The target is a bacterial lipocalin from Bacteroidota.

Target sequence: MRTVILMMLIFSFSCKSKAPQRSVVPEVDLERYAGVWYEIARYPHRFERDLVGVTATYTLRKDGKIDVLNQGYKGSLDGELSQARAVAKVPDPSEPGKLKVFFVPLIGAGYFILDLDREKYQYALVGSNSMNYLWILSRTPRMDESVYEKLTQKAASLGYDLSKLEKVPQR

Starting minibinder: MSELTKEFVKFLMEKADKSPEFRKVLEELAKSGPKEKQKYVEGMAISFSMMLDDEKYTEKELEEILAEALDEALKKIKNQ

The predicted pose of the binder on its target:
Amino acid sequence: MRTVILMMLIFSFSCKSKAPQRSVVPEVDLERYAGVWYEIARYPHRFERDLVGVTATYTLRKDGKIDVLNQGYKGSLDGELSQARAVAKVPDPSEPGKLKVFFVPLIGAGYFILDLDREKYQYALVGSNSMNYLWILSRTPRMDESVYEKLTQKAASLGYDLSKLEKVPQR
Amino acid sequence: MSELTKEFVKFLMEKADKSPEFRKVLEELAKSGPKEKQKYVEGMAISFSMMLDDEKYTEKELEEILAEALDEALKKIKNQ
Repeated sequence: MRTVILMMLIFSFSCKSKAPQRSVVPEVDLERYAGVWYEIARYPHRFERDLVGVTATYTLRKDGKIDVLNQGYKGSLDGELSQARAVAKVPDPSEPGKLKVFFVPLIGAGYFILDLDREKYQYALVGSNSMNYLWILSRTPRMDESVYEKLTQKAASLGYDLSKLEKVPQR
Repeated sequence: MSELTKEFVKFLMEKADKSPEFRKVLEELAKSGPKEKQKYVEGMAISFSMMLDDEKYTEKELEEILAEALDEALKKIKNQ
């Protein structure tokens, strides 16, 4: 009985997807989503700690997968460059807002598009499997405050703790 | 071997049982050198970090646990 509890905590794969269906966008045009995104805000985490000037560059491949380049600078915009590469895909075409990102083959994490500027693809709100991961993305290094407020209100409505958000310095 | 290490071994072996493609990845890793194994551990650490709901382990600690788990899984794959 006690061993079961530990397994559930470590591998909290939802065997049901009720919340993800209500929390992700129903449509995504990956050609329009591709390109450069600036990270405006995030929850600070063990792999992004102290990074600034953070960007994600998505390149759509002919096979429908997405090449991912995440990069940022340690401590300051003049700091050491840090990069991570991954491949993303849409494992279930009926849920195009739920991607998986693979930093190594076949072990991937969720990339959930929680909100998206459907008209102009100028902003996005992104989460993952864990509620400890949240990103606010923009096509430009600065985001209009009214857009930022809208995205944070959306995140709050989904149960995210806004006090954990950290704005990311950009050029 | 810690309880978390055992759970990762179980995960890797169950995934290999369900996925011929993943089993092949482990088989190739079993034949590879330390550099290739460490690269896989580092990538696993990022992915599992995004899936875990707690912050109990540092990135380094998680990498150490995953390195031990991978080593054990690769021994099992080699048909002990």

All structures and binding effects described here are inferred by computation, and none has been measured.

The first mutant, M50->L/E55->K, ranks far worse than the starting design. At the end of binder helix 3, leucine keeps the methionine's contacts with target A109 and Y133 and adds S128. In the following loop, the new lysine sits near target K164, and binder D53 loses its hydrogen bonds to target S130 and N132. Charge repulsion and a disturbed loop are plausible costs, though the two replacements cannot be separated.

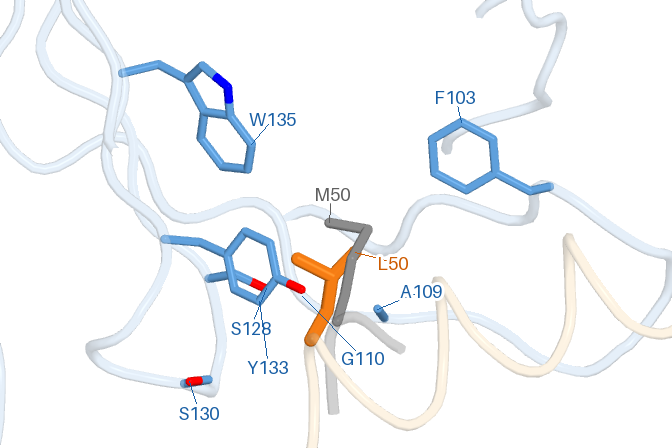
M50->L near target A109, S128 and Y133, with the old side chain in gray, the new one in orange and target residues in blue. Dashes in these pictures mark polar contacts in a single prediction; the text counts only contacts that most of the models share.

With M50->F/D53->F, predicted binding is greatly reduced. Binder F50 reaches target W135 but gives up the backbone hydrogen bond to S130. Binder F53 lies against target S17, K18 and S130, and cannot make the aspartate's side-chain bond to S130. Added aromatic contact seems a poor exchange for these polar links.

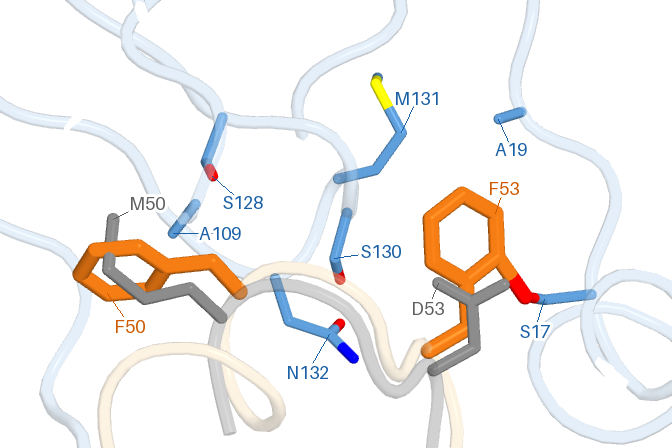
M50->F/D53->F with target S17, A109, S130 and N132.

K10->R/F48->Y comes out behind in the prediction. In binder helix 1, arginine loses the lysine's contact with target M7. In helix 3, tyrosine meets target F13 instead of I107, and neighboring binder S49 loses its hydrogen bond to target Y133. The added hydroxyl may suit this nonpolar patch poorly, but the arginine could also contribute.

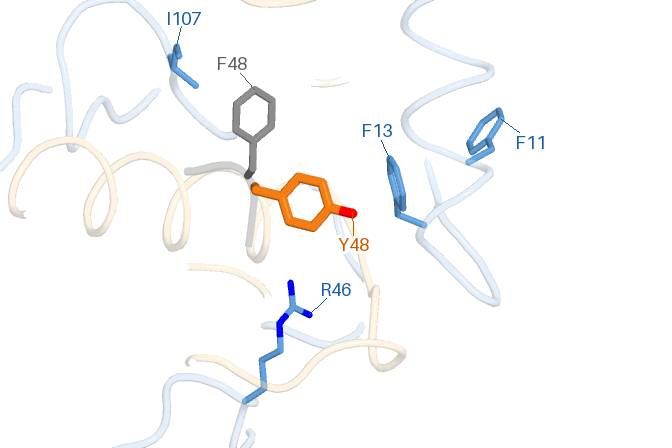
F48->Y with target F11, F13 and I107.

The calculation strongly disfavors F8->I/I46->A. Isoleucine in binder helix 1 no longer reaches target F11, while alanine in helix 3 still touches target F103 with much less side chain. Both replacements remove hydrophobic surface, which probably explains the drop.

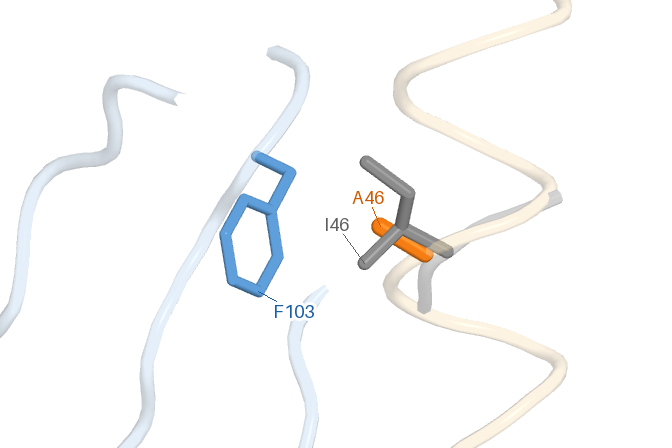
I46->A beside target F103.

E27->Q/L52->R ranks better and becomes the working design. Position 27, in binder helix 2, has no lasting target contact before or after. At loop position 52, arginine drops the leucine's contact with target I10 but keeps the backbone bond to S130. Binder M50 gains a backbone bond to target S128 and binder E55 meets N132, while bonds from binder S49 and D53 to target Y133 and N132 disappear. This mixed exchange does not clearly explain the gain.

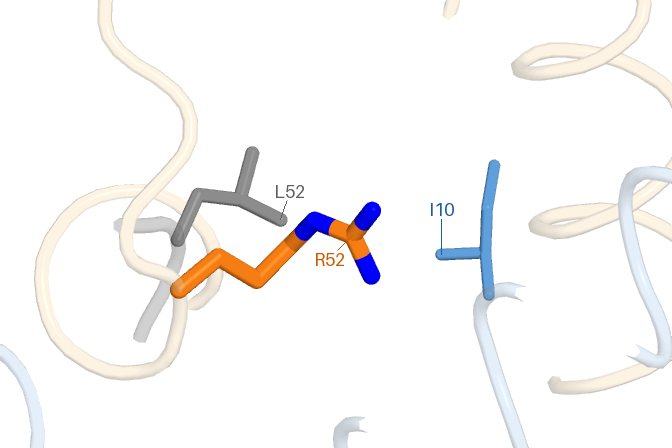
L52->R near target I10.

D54->W/T58->Q is predicted to be neutral and is not kept. In the binder loop, tryptophan trades a backbone bond to target R46 for contact with F13, and glutamine loses the threonine's faint touch on that arginine. Binder E59 gains a hydrogen bond to target H45, while binder S49 and E55 lose theirs to target R46 and N132. Gains and losses appear to cancel.

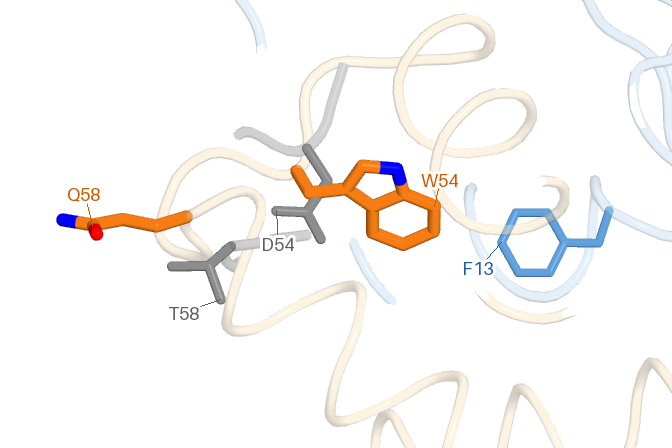
D54->W/T58->Q with target F13.

E21->L/F48->I ranks worse. Position 21, in binder helix 2, only grazes target L106 with either side chain. At binder position 48, isoleucine loses the phenylalanine's contact with target I107 and finds no substitute. This is the likelier cause, suggesting that the position needs the ring's reach as well as its hydrophobicity.

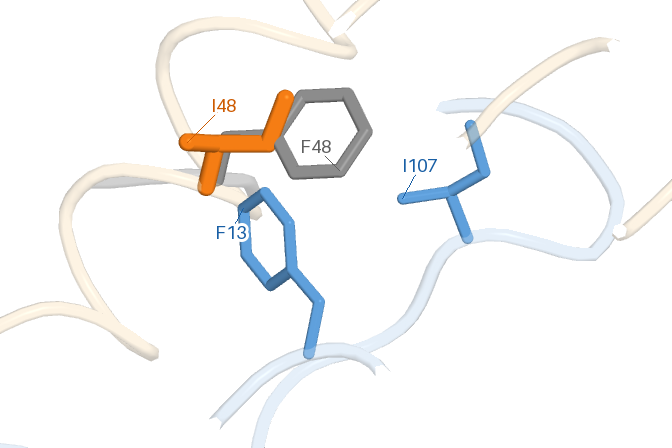
F48->I with target F13 and I107.

Predicted binding is essentially unchanged by F22->G/M50->A, so the working design stays. Glycine in binder helix 2 gives up most contact with target L106 and I107, but binder F11 and V25 take up contacts with target I107 and P105/L106, respectively, perhaps compensating. Binder A50 loses target A109 yet retains Y133 and the backbone bonds to S128 and S130. The backbone at this position may matter more than a long side chain.

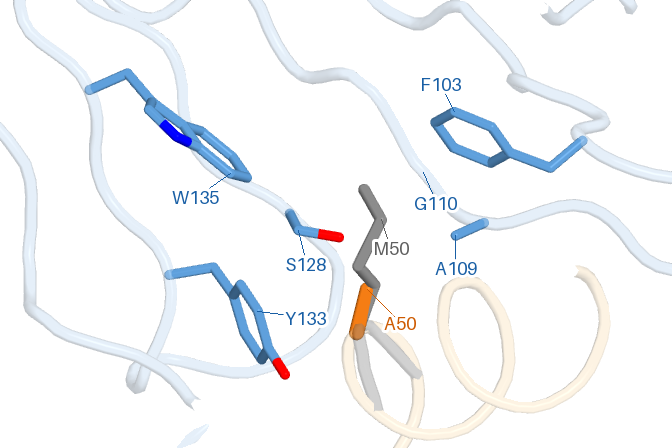
M50->A with target A109, S128 and Y133.

F48->Y/D53->L is predicted to be strongly deleterious. Binder Y48 again leaves target I107, this time for F11. Binder L53 only brushes target K18 and N129, and the aspartate's hydrogen bonds to S130 and the M131 backbone are gone. The whole binder shifts, also breaking the bonds from binder K15 to target L106 and from binder S49 to target R46. Losing a polar anchor may add to the cost suspected for the tyrosine.

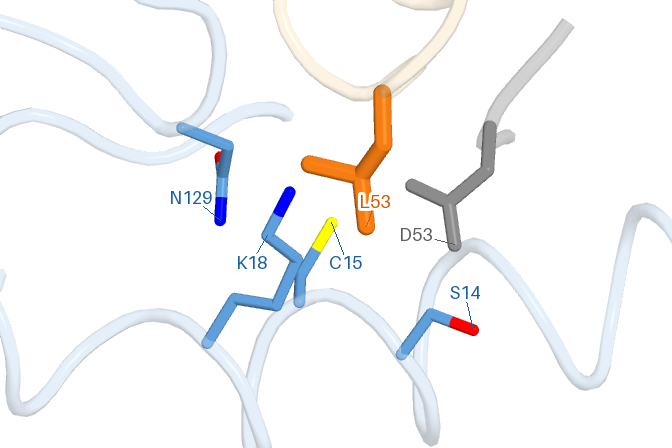
D53->L with target S14, C15, K18 and N129, the old binder overlaid on the new pose.

I46->R/E59->K comes out ahead in the prediction, and both replacements enter the working design. Binder R46 keeps the isoleucine's contacts with target F47 and F103 and extends to A84. Its long, flexible chain can lie along aromatic rings, and its charged tip may interact favorably with them. Lysine in binder helix 4 touches target R46 and F47, as the glutamate did. Binder E55 swaps its hydrogen bond to target N132 for a salt bridge with target R46. Either replacement could account for the gain.

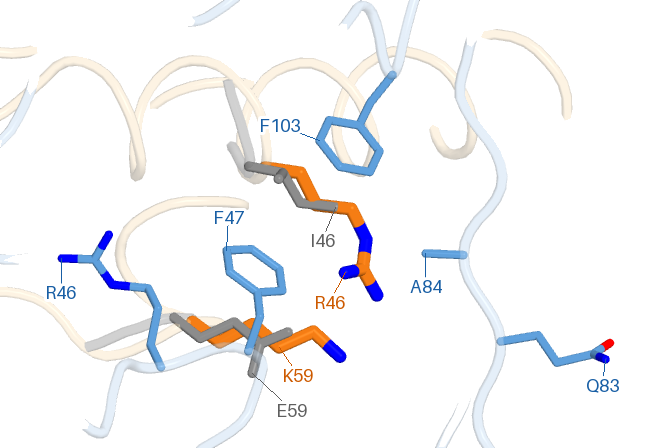
I46->R/E59->K with target R46, F47, A84 and F103.

The single replacement Y40->F is favored by the calculation and is carried forward. Removing the hydroxyl in binder helix 3 eliminates a hydrogen bond to the target P105 backbone. The ring stays against target V104 and leaves I107, which binder F11 now touches. This hydrophobic target loop apparently suits a plain ring well enough to outweigh the lost bond.

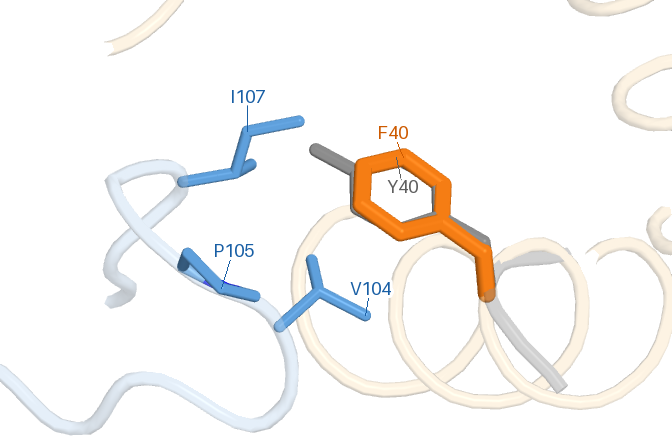
Y40->F with target V104, P105 and I107.

F22->Y/S47->L falls far behind in the prediction. Binder Y22 preserves the contacts with target L106 and I107. Leucine in helix 3 spreads over target I107, G108 and A109, but cannot make the serine's hydrogen bond to the I107 backbone. The binder moves, separating its K15 from target L106 and its M44 from target I107. The likely reading is that position 47 needs a small hydrogen-bonding side chain, although the tyrosine is not tested alone.

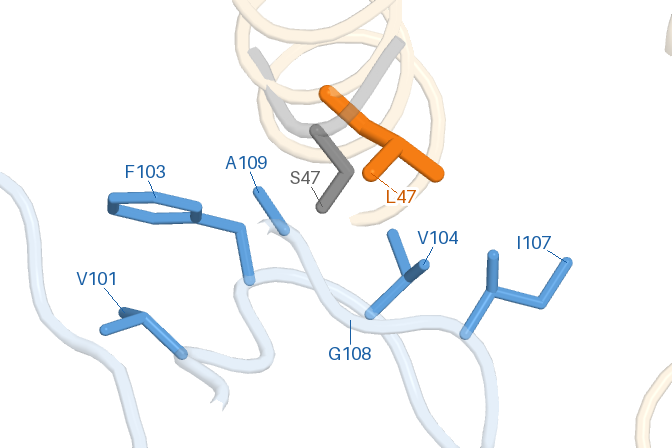
S47->L with target I107, G108 and A109.

Predicted binding is improved by E14->N/E55->L, which becomes the working design. Asparagine in binder helix 1 touches target L6, where the glutamate had no steady partner. Leucine in the loop gives up the salt bridge to target R46 and the contact with N132, and binds that arginine through its backbone instead. The salt bridge is thus dispensable in this combination, though the contacts do not show which replacement brings the gain.

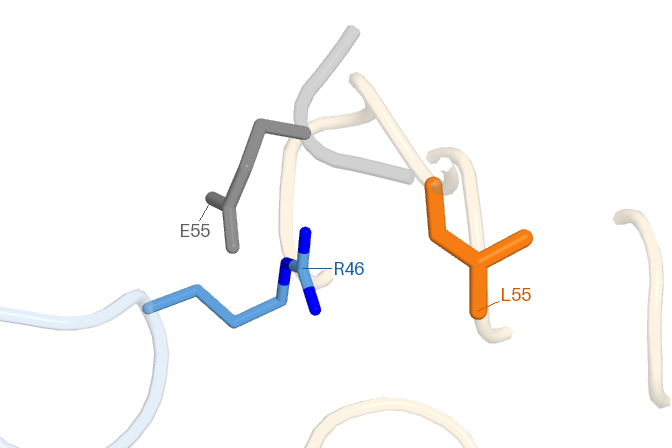
E55->L beside target R46, the old binder overlaid on the new pose.

On its own, binder R46->Y ranks worse. Tyrosine still meets target F47 and F103 but no longer reaches A84, and binder L62 loses contact with target R46. This comparison isolates a preference for arginine over tyrosine, perhaps owing to its reach, flexibility or charge.

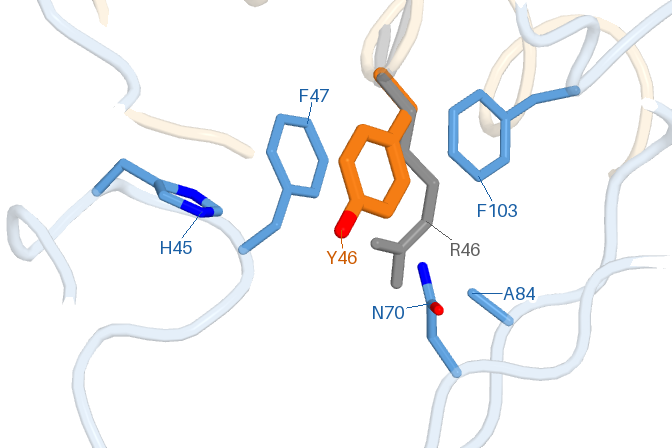
Binder R46->Y with target F47, A84 and F103.

F8->W/R46->W is heavily disfavored by the calculation. Binder W8 loses even the phenylalanine's slight touch on target F13. Binder W46 contacts target H45, F47, E48 and F103 but, like tyrosine, misses A84. A broad ring again seems a poor substitute for arginine, though position 8 may share the cost.

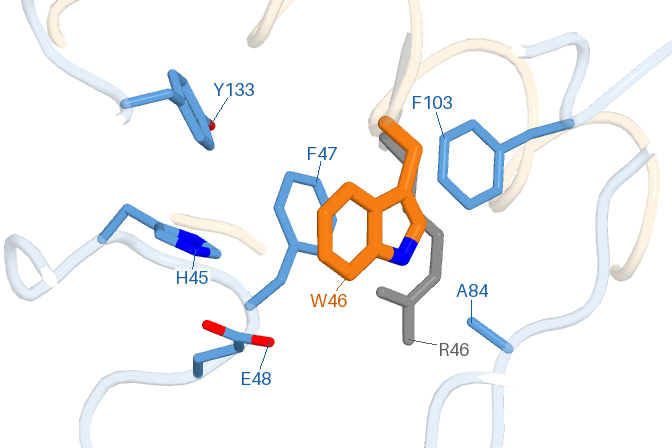
Binder R46->W with target H45, F47, E48, A84 and F103.

D53->E ranks about the same and is not adopted. The longer acid in the binder loop loses the hydrogen bond to target S130, but stays against that residue and keeps the bond to the M131 backbone. Binder M50 also gains contact with target W135. Set beside the phenylalanine and leucine mutants, this suggests that polar character matters here more than exact length.

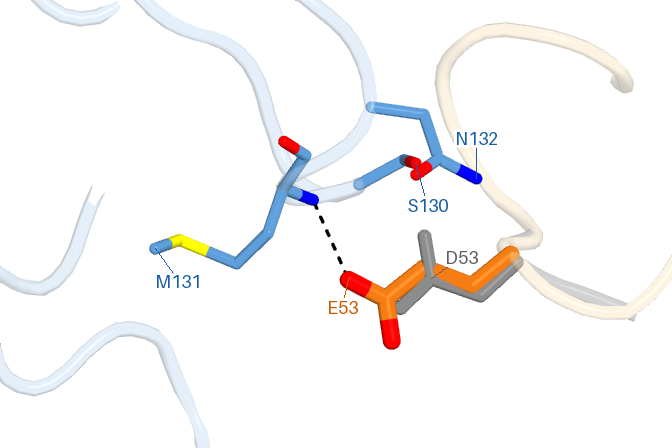
D53->E with target S130, M131 and N132.

The best design carries E14->N/E27->Q/Y40->F/I46->R/L52->R/E55->L/E59->K. It ranks far better than the start, and its interface is predicted with confidence.

Final sequence: MSELTKEFVKFLMNKADKSPEFRKVLQELAKSGPKEKQKFVEGMARSFSMMRDDLKYTKKELEEILAEALDEALKKIKNQ

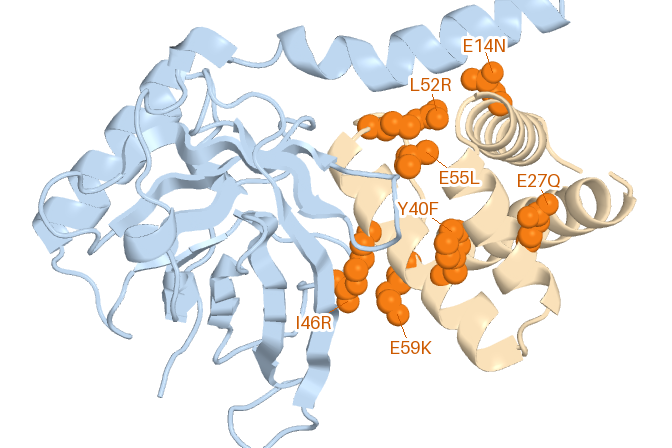
The whole final complex, with the target in pale blue, the binder in pale orange and side chains that differ from the start as orange spheres.

The predictions favor a binder that covers the target's hydrophobic F103 to I107 loop with nonpolar side chains, here binder F11, F22, V25, F40, M44 and F48. Phenylalanine is preferred to tyrosine at position 40 and appears better than tyrosine or isoleucine at 48, while 22 seems more tolerant. Binder position 46 is best served by arginine, stretched across target F47, A84 and F103, and does less well in mutants bearing alanine or a large ring.

Around this patch, the predictions favor preserving hydrogen bonds: binder K15 and the small S47 to the backbone of target L106 and I107, the backbone of binder position 50 to target S128 and S130, and an acid at binder position 53 to the S130/M131 loop. Binder S49 and the backbone at 55 and 57 hold target R46. Leucine or phenylalanine at 50, hydrophobic side chains at 47 or 53, lysine at 55 near target K164, and replacements of binder F8 are best avoided, with the caution that each was tried only alongside another replacement.